Client: My target is a DUF3572 family protein: MQQDQAEALAVQALAFIASDPELLPRFLSLTGIEADQIRQAAREPGFLAGVLQFILAHEPTLIRFSEETQTDPALVSRALNALPFGDNRYEQSI

My starting nanobody, numbered sequentially along the chain, is: DVQLVESGGGLVQPGGSLRLSCAASESISGIFRLAWYRQGPGEQRELVAVIKFLGRTEYADSVKGRFTISRDNAKNMVYLLMSNLRPEDTAVYYCNRDPNAPWGQGTQVTVSS

Predicted structure:
Amino acid sequence: MQQDQAEALAVQALAFIASDPELLPRFLSLTGIEADQIRQAAREPGFLAGVLQFILAHEPTLIRFSEETQTDPALVSRALNALPFGDNRYEQSI
Amino acid sequence: DVQLVESGGGLVQPGGSLRLSCAASESISGIFRLAWYRQGPGEQRELVAVIKFLGRTEYADSVKGRFTISRDNAKNMVYLLMSNLRPEDTAVYYCNRDPNAPWGQGTQVTVSS
């Protein structure tokens, strides 16, 4: 998976989070940012990888994202691996 | 997966200071939340300090004003600066991103006269 494809998927995941009245507050609490700081935060190294990690960390959220966007859940994990500062959680380090 | 290794513990007198270090095996730039925990003798592990993506910090009441958490994303390091240490701060200290992630061995801090 190319990096620009992975970035596009991560931006789609961010939009999915931002449109959900239950996910958005949890995301803001976890990141420690305010809603009006999302654009600033998205420019920081590692933010998009962190967005995909947020989706991957909770299976019901991953399933819902995959169904709503017609995205294979395995592509989300591969996108994380293709991003700068992406973490190969549970795939290579174990 | 990122591994976090704690160091910097030791024996210190009451009122003393220590700086704990947490070295990450991979980049921490994409990790939204990093924290220090501690476990005293016969006690459950408790949250001590949290640092979030843009540097916002949170502290347990018992350490507020005495401990400072920081992160250096370029060096893949998390730190805990402990000042004015008390005997009740004696514990094994752990660095982790969340309670469900694998725990390291920790670093022992002993505050004793």
């Amino acid at each position: 998976m190319q990096q620009d494809q992975a970035e596009a998927l991560a931006v789609q995941a961010l939009a999915f989070i931002a449109s959900d009245p239950e996910l958005l507050p949890r995301f803001l609490s976890l990141t420690g940012i305010e809603a009006d700081q999302i654009r600033q935060a998205a420019r920081e190294p590692g933010f998009l990888a962190g967005v995909l990690q947020f989706i991957l960390a909770h299976e019901p959220t991953l399933i819902r994202f995959s169904e709503e966007t017609q995205t294979d859940p395995a592509l989300v994990s591969r996108a994380l691996n293709a991003l700068p500062f992406g973490d190969n959680r549970y795939e290579q380090s174990i | 997966d990122v591994q976090l290794v704690e160091s910097g513990g030791g024996l210190v007198q009451p009122g003393g200071s220590l700086r704990l270090s947490c070295a990450a095996s991979e980049s921490i730039s994409g990790i939204f939340r990093l924290a220090w925990y501690r476990q005293g003798p016969g006690e459950q592990r408790e949250l001590v300090a949290v640092i979030k993506f843009l540097g916002r910090t949170e502290y347990a009441d018992s350490v507020k004003g005495r401990f400072t958490i920081s992160r250096d994303n370029a060096k893949n390091m998390v730190y805990l600066l402990m000042s004015n240490l008390r005997p009740e701060d004696t514990a094994v200290y752990y660095c982790n991103r969340d309670p469900n992630a694998p725990w390291g061995q920790g670093t022992q801090v002993t505050v004793s006269s």

Consultant: The structures and binding effects here are model predictions, so experiments might show something different.

Client: For the first trial, would the K52R variant be a stronger or a weaker candidate for binding the target?

Consultant: Weaker, the predictions suggest. The binder's Lys52, in CDR2, hydrogen-bonds to the backbone of target Ser29 and rests against Thr31 and Gly32. Arginine keeps the positive charge, yet the variant has no reliable placement on the target. The contacts don't explain why, and we keep the starting design.

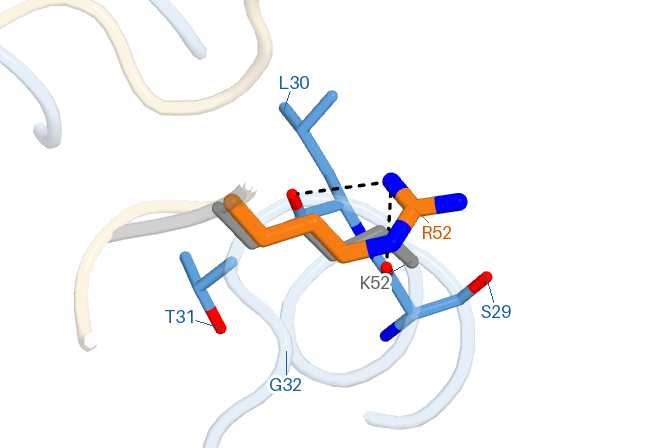
K52R beside target Ser29, Leu30, Thr31 and Gly32, with the old side chain gray, the new one orange and target residues blue. Dashes in these pictures mark polar contacts in a single prediction; the text counts only contacts that most of the models share.

Client: True or false: F32W/R33M/L54M would cost the binder some of its binding.

Consultant: True, predicted binding falls sharply. In CDR1, Phe32 nestles among target Phe27, Leu30, Thr31, Phe47, Gly50 and Val51, while Arg33 leans on target Leu30. In CDR2, Leu54 touches target Ile33. The variant has no convincing bound arrangement. Tryptophan may crowd that largely hydrophobic patch, but any of these swaps could be responsible.

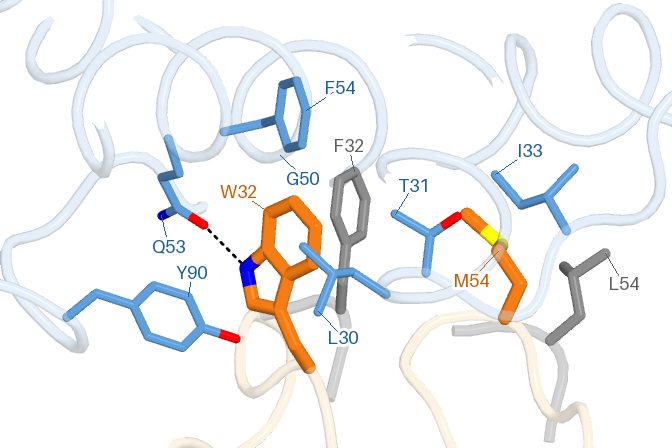
F32W and L54M with target Leu30, Thr31, Ile33, Gly50, Gln53, Phe54 and Tyr90.

Client: Would G30N make the binder better?

Consultant: Probably, yes, going by the predictions. Gly30, in CDR1, offers only a backbone hydrogen bond to target Gln53. Asn30 instead lies against target Gly46 and Ala49 and hydrogen-bonds to the backbone of Phe85. The binder's Arg97, in CDR3, also lets go of Gln53, but a small polar side chain that both packs and bonds seems worth the trade. This becomes the current lead.

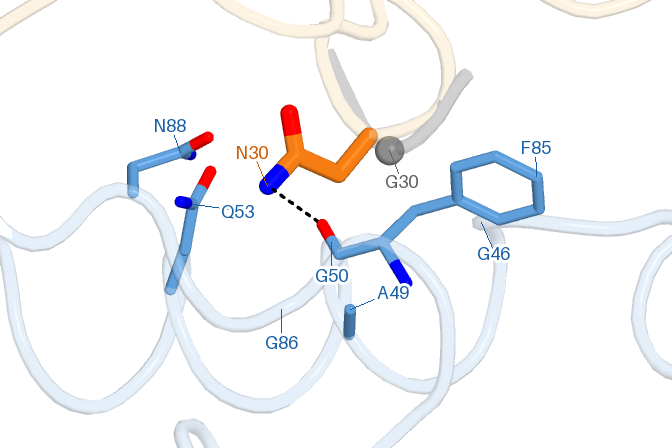
G30N with target Gly46, Ala49, Gly50, Gln53, Phe85, Gly86 and Asn88.

Client: I need a binder at least as good as the current lead. Does R56Q clear that bar?

Consultant: No, it is predicted to fall short. Arg56, in CDR2, rests on target Gly32. Glutamine keeps that contact and adds a hydrogen bond to the Gly32 backbone. The binder's Phe53 also reaches target Ala41, and its Leu54 reaches Gln37 and Ala41. Those gains don't explain a decline. The lost charge might, since Arg56 pairs with target Glu34 in the starting design.

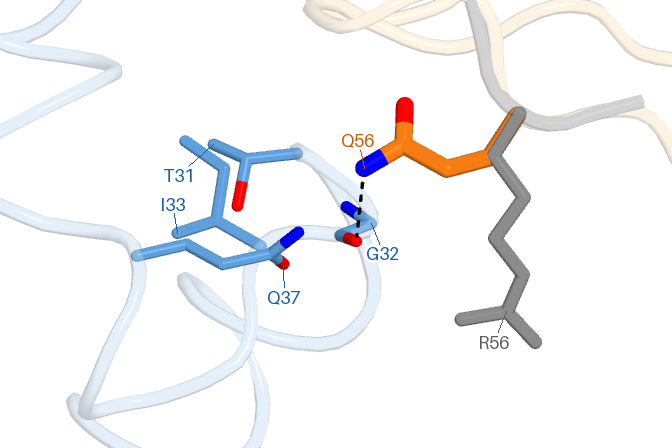
R56Q with target Thr31, Gly32, Ile33 and Gln37.

Client: Is the F53R variant a stronger or a weaker candidate?

Consultant: Much weaker, by prediction. Phe53, in CDR2, makes a backbone-to-backbone hydrogen bond with target Thr31 and packs against Thr31, Glu44, Gly46 and Phe47. With arginine, the binder finds no dependable position. Even with Glu44 nearby, a flexible, charged side chain seems a poor substitute for the flat ring.

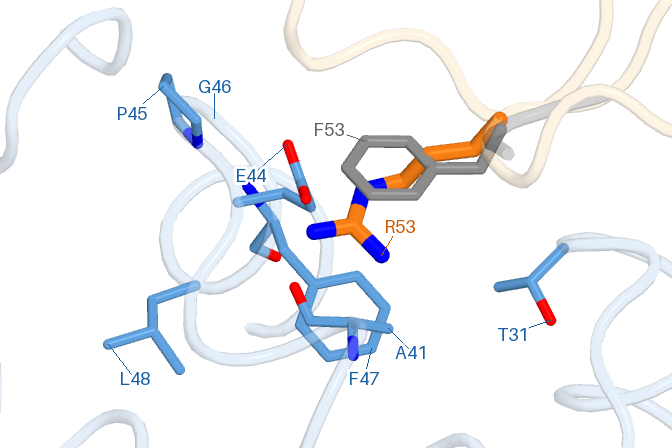
F53R, laid onto the earlier design's pose, with target Thr31, Ala41, Glu44, Pro45, Gly46, Phe47 and Leu48.

Client: True or false: S29Y would cost some binding.

Consultant: False; it gains predicted binding. Ser29, in the binder's CDR1, touches only target Phe85. Tyrosine keeps that contact and extends to Pro45. Aromatic rings often sit well against proline, so the wider coverage may be what helps. The current lead now carries S29Y/G30N.

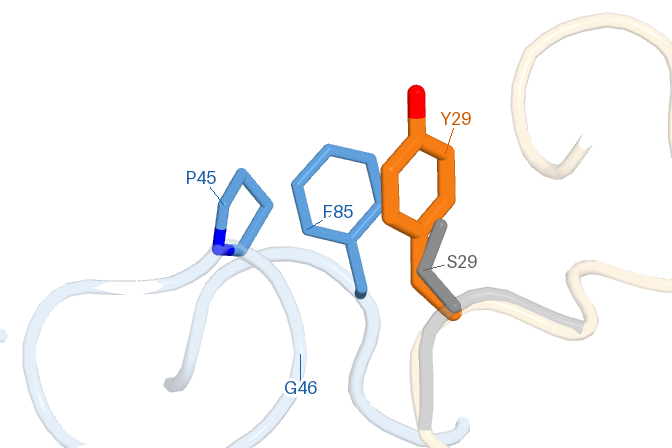
S29Y with target Pro45, Gly46 and Phe85.

Client: Would F53P improve the binder?

Consultant: Probably not; its predicted binding is far worse, with no trustworthy fit to the target. Proline removes the ring lying against target Thr31, Glu44, Gly46 and Phe47. It also restricts the backbone and lacks an amide hydrogen, which could disturb the backbone bond to Thr31. Together with the arginine result, this suggests the ring matters.

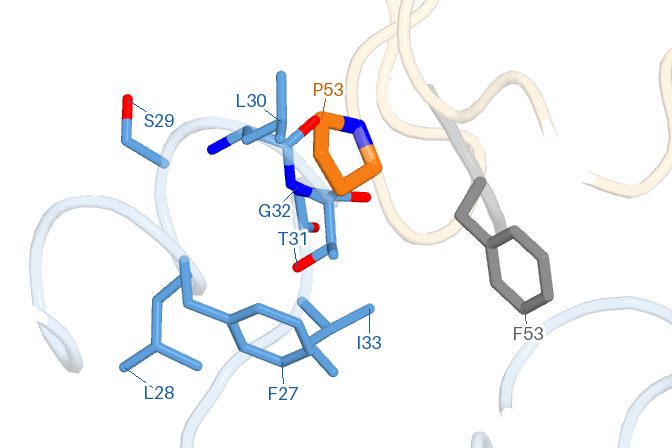
F53P, laid onto the earlier design's pose, with target Phe27, Leu28, Ser29, Leu30, Thr31, Gly32 and Ile33.

Client: Is the R33E variant at least as good as the current lead?

Consultant: No, it falls far short in the predictions. The binder's Arg33 packs against target Leu30, and with glutamate no clear binding position emerges. That modest contact hardly explains so large a loss. Perhaps the shorter side chain covers Leu30 poorly, or a negative charge is unwelcome against this acidic target.

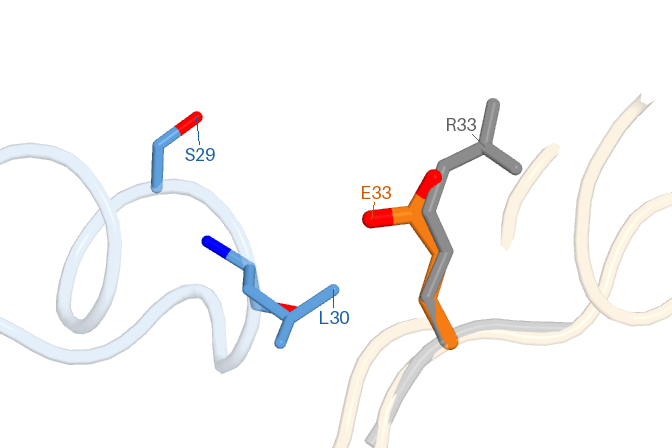
R33E, laid onto the earlier design's pose, with target Ser29 and Leu30.

Client: Would N30L/F32W/F53I give a stronger or a weaker candidate?

Consultant: Far weaker, it seems from the modelling, and its placement is uncertain. Leucine lacks the side-chain amide of Asn30, which bonds to target Phe85. Tryptophan enlarges the ring beside target Phe27 and Phe47, and isoleucine replaces the ring beside Thr31 and Glu44 with a branched chain. Each is a plausible problem, and this trial can't separate them.

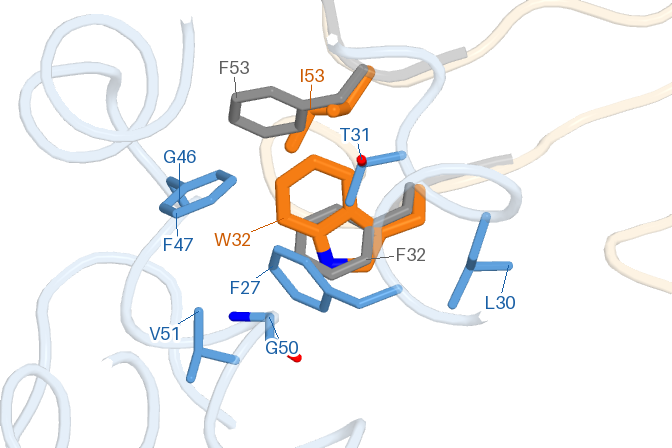
F32W and F53I, laid onto the earlier design's pose, with target Phe27, Leu30, Thr31, Gly46, Phe47, Gly50 and Val51.

Client: True or false: F32G would give up some binding.

Consultant: True, and the predicted loss is large. Glycine removes the whole side chain lying among target Phe27, Leu30, Thr31, Phe47 and Gly50, and the binder no longer settles convincingly. Since this swap comes alone, it supports the idea that Phe32 is a hydrophobic anchor.

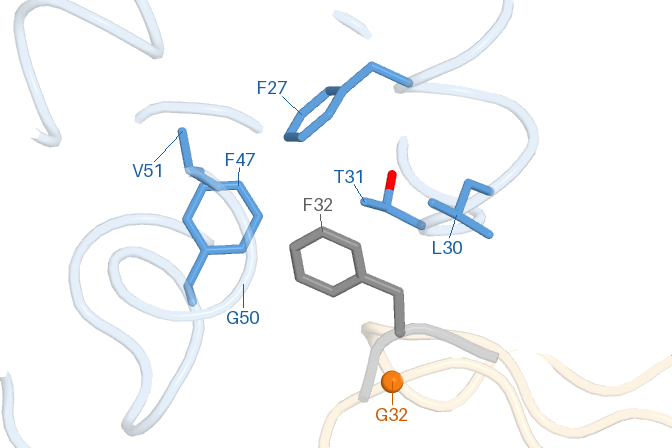
F32G, laid onto the earlier design's pose, with target Phe27, Leu30, Thr31, Phe47, Gly50 and Val51.

Client: Would S27L/N30Y/F32M make a better binder?

Consultant: Probably not; it looks far worse in the predictions, with no credible bound arrangement. All of these sit in CDR1. Ser27 only grazes target Phe85, Asn30 bonds to that residue's backbone and touches Ala49, and Phe32 covers the hydrophobic patch. Tyrosine could be too bulky, or methionine too flexible, but no single swap can take the blame.

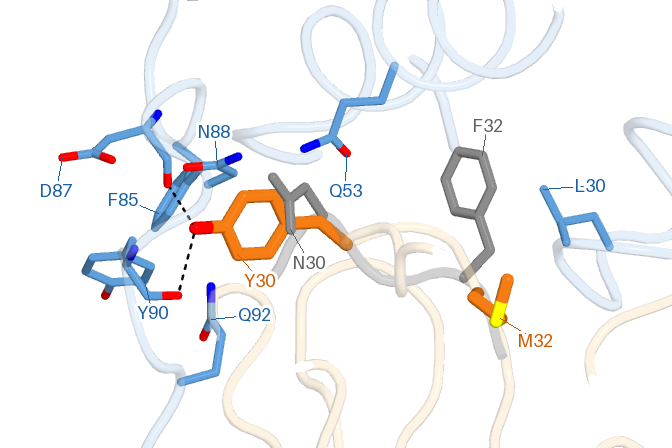
N30Y and F32M with target Leu30, Gln53, Phe85, Asp87, Asn88, Tyr90 and Gln92.

Client: Does Y29F at least match the current lead?

Consultant: No, it is predicted to fall well below it. Tyr29 lies against target Pro45 and Phe85. Phenylalanine keeps the ring and drops only the hydroxyl, yet the variant cannot be placed reliably. Tyr29 shows no hydrogen bond to the target, so the contacts leave this unexplained. Evidently a ring alone is not enough.

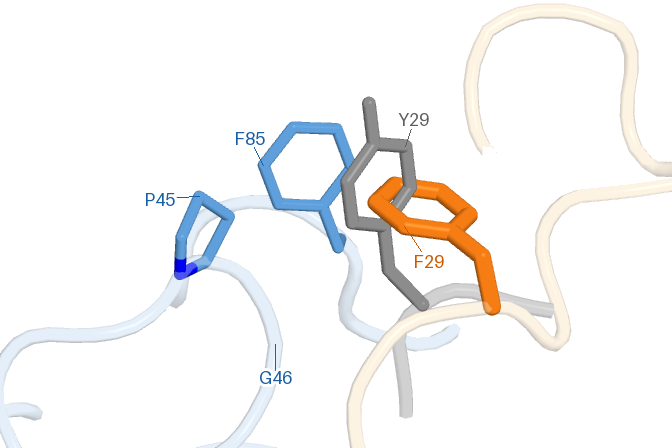
Y29F, laid onto the earlier design's pose, with target Pro45, Gly46 and Phe85.

Client: Would E26F/K52R/L54S be a stronger or a weaker candidate?

Consultant: Stronger, the predictions suggest. Position 26, in CDR1, has no lasting target contact before or after. Arg52 keeps lysine's contacts with target Ser29, Thr31 and Gly32, and adds a hydrogen bond to the Leu30 backbone. Where Leu54 only touched target Ile33, Ser54 touches Gly32 as well, pairs backbone to backbone with Thr31, and hydrogen-bonds to the backbones of Thr31 and Gly32.

A small hydroxyl side chain plausibly lets CDR2 draw close to this exposed backbone. Still, no swap earns the credit alone, and K52R by itself fares worse in the starting design, so its surroundings seem to matter. All three swaps join the current lead.

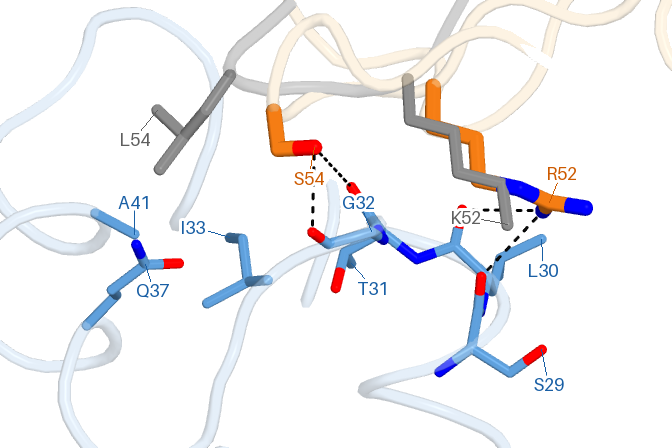
K52R and L54S with target Ser29, Leu30, Thr31, Gly32, Ile33, Gln37 and Ala41.

Client: True or false: I31Y would cost the binder some binding.

Consultant: True, predicted binding drops. Ile31, in CDR1, has no consistent contact with the target, and tyrosine merely brushes target Asn88. That doesn't account for the decline, though the larger ring might unsettle the loop between the binder's Asn30 and Phe32.

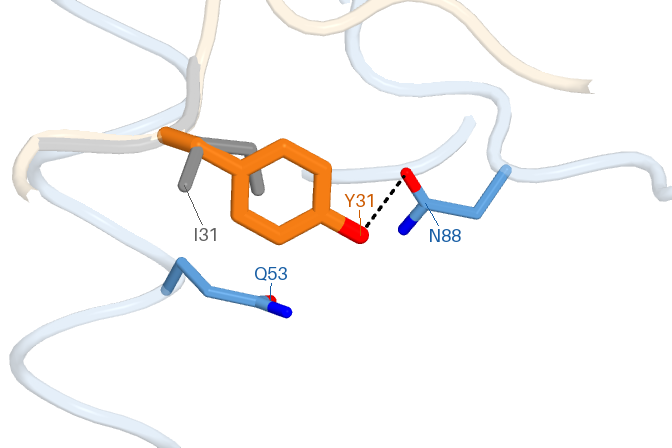
I31Y with target Gln53 and Asn88.

Client: Would R56K make the binder better?

Consultant: Probably not; predicted binding looks about the same. In the current lead, Arg56 forms a salt bridge with target Glu34, while lysine only skims Gly32. That particular bridge thus seems dispensable. Given the earlier decline with glutamine, positive charge in this area may matter more than an exact pairing. Arg56 stays.

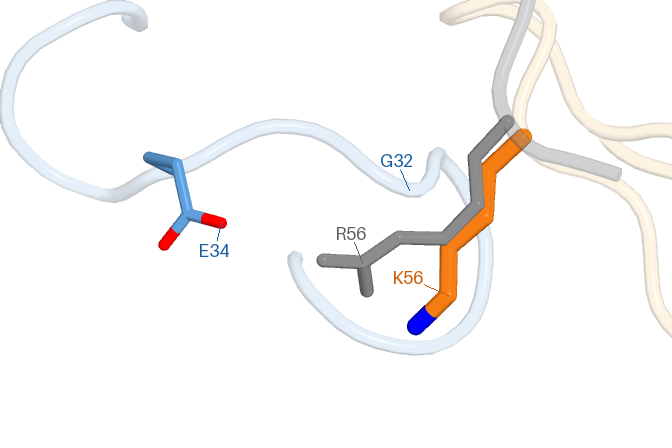
R56K with target Gly32 and Glu34.

Client: I still need something as good as the current lead. Does S54Q clear that bar?

Consultant: No, it is predicted to miss by a wide margin. Ser54 hydrogen-bonds to the backbones of target Thr31 and Gly32. Glutamine loses those bonds and only touches Ile33, as leucine does in the earlier designs. It is polar too, but probably too long for such a close approach.

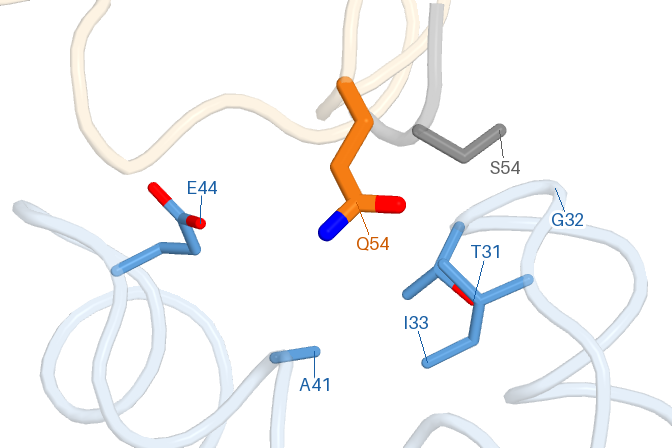
S54Q with target Thr31, Gly32, Ile33, Ala41 and Glu44.

Client: Which design is best overall?

Consultant: The one carrying E26F/S29Y/G30N/K52R/L54S. It is predicted to bind far better than the start, with a confidently modelled interface.

Its sequence is: DVQLVESGGGLVQPGGSLRLSCAASFSIYNIFRLAWYRQGPGEQRELVAVIRFSGRTEYADSVKGRFTISRDNAKNMVYLLMSNLRPEDTAVYYCNRDPNAPWGQGTQVTVSS

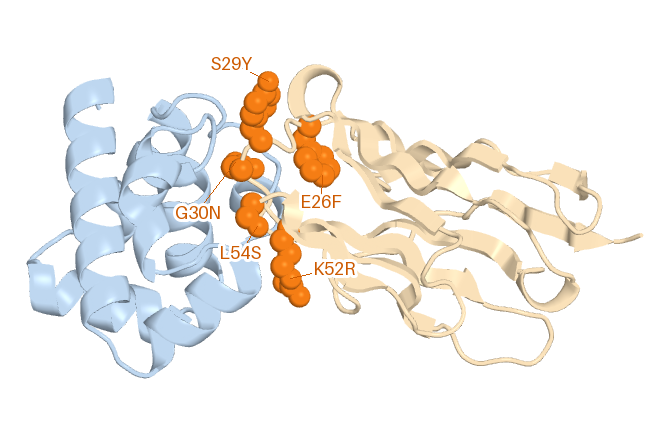
The whole final complex, with the target pale blue, the binder pale orange and side chains that differ from the start as orange spheres.

Client: So what does this target want from a binder?

Consultant: The predictions favor phenylalanine at binder positions 32 and 53, the first in the hydrophobic patch around target Phe27, Leu30, Phe47 and Val51, the second against Thr31, Glu44 and Phe47. They favor Tyr29 across target Pro45 and Phe85, Asn30 bonding to the Phe85 backbone, and Arg33 against target Leu30.

Along the target backbone from Ser29 to Gly32, they favor hydrogen bonds from a small Ser54 and from Arg52, although that arginine helps, if at all, only alongside other swaps. Position 56 appears to prefer a positive charge, from arginine or lysine. Arg97 bonds to and packs against target Tyr90, but no trial tests it, and Phe26 has no demonstrated role.

They disfavor stripping the ring from position 32 or 53, an acidic residue at 33, phenylalanine at 29, tyrosine at 31, and glutamine at 54 or 56.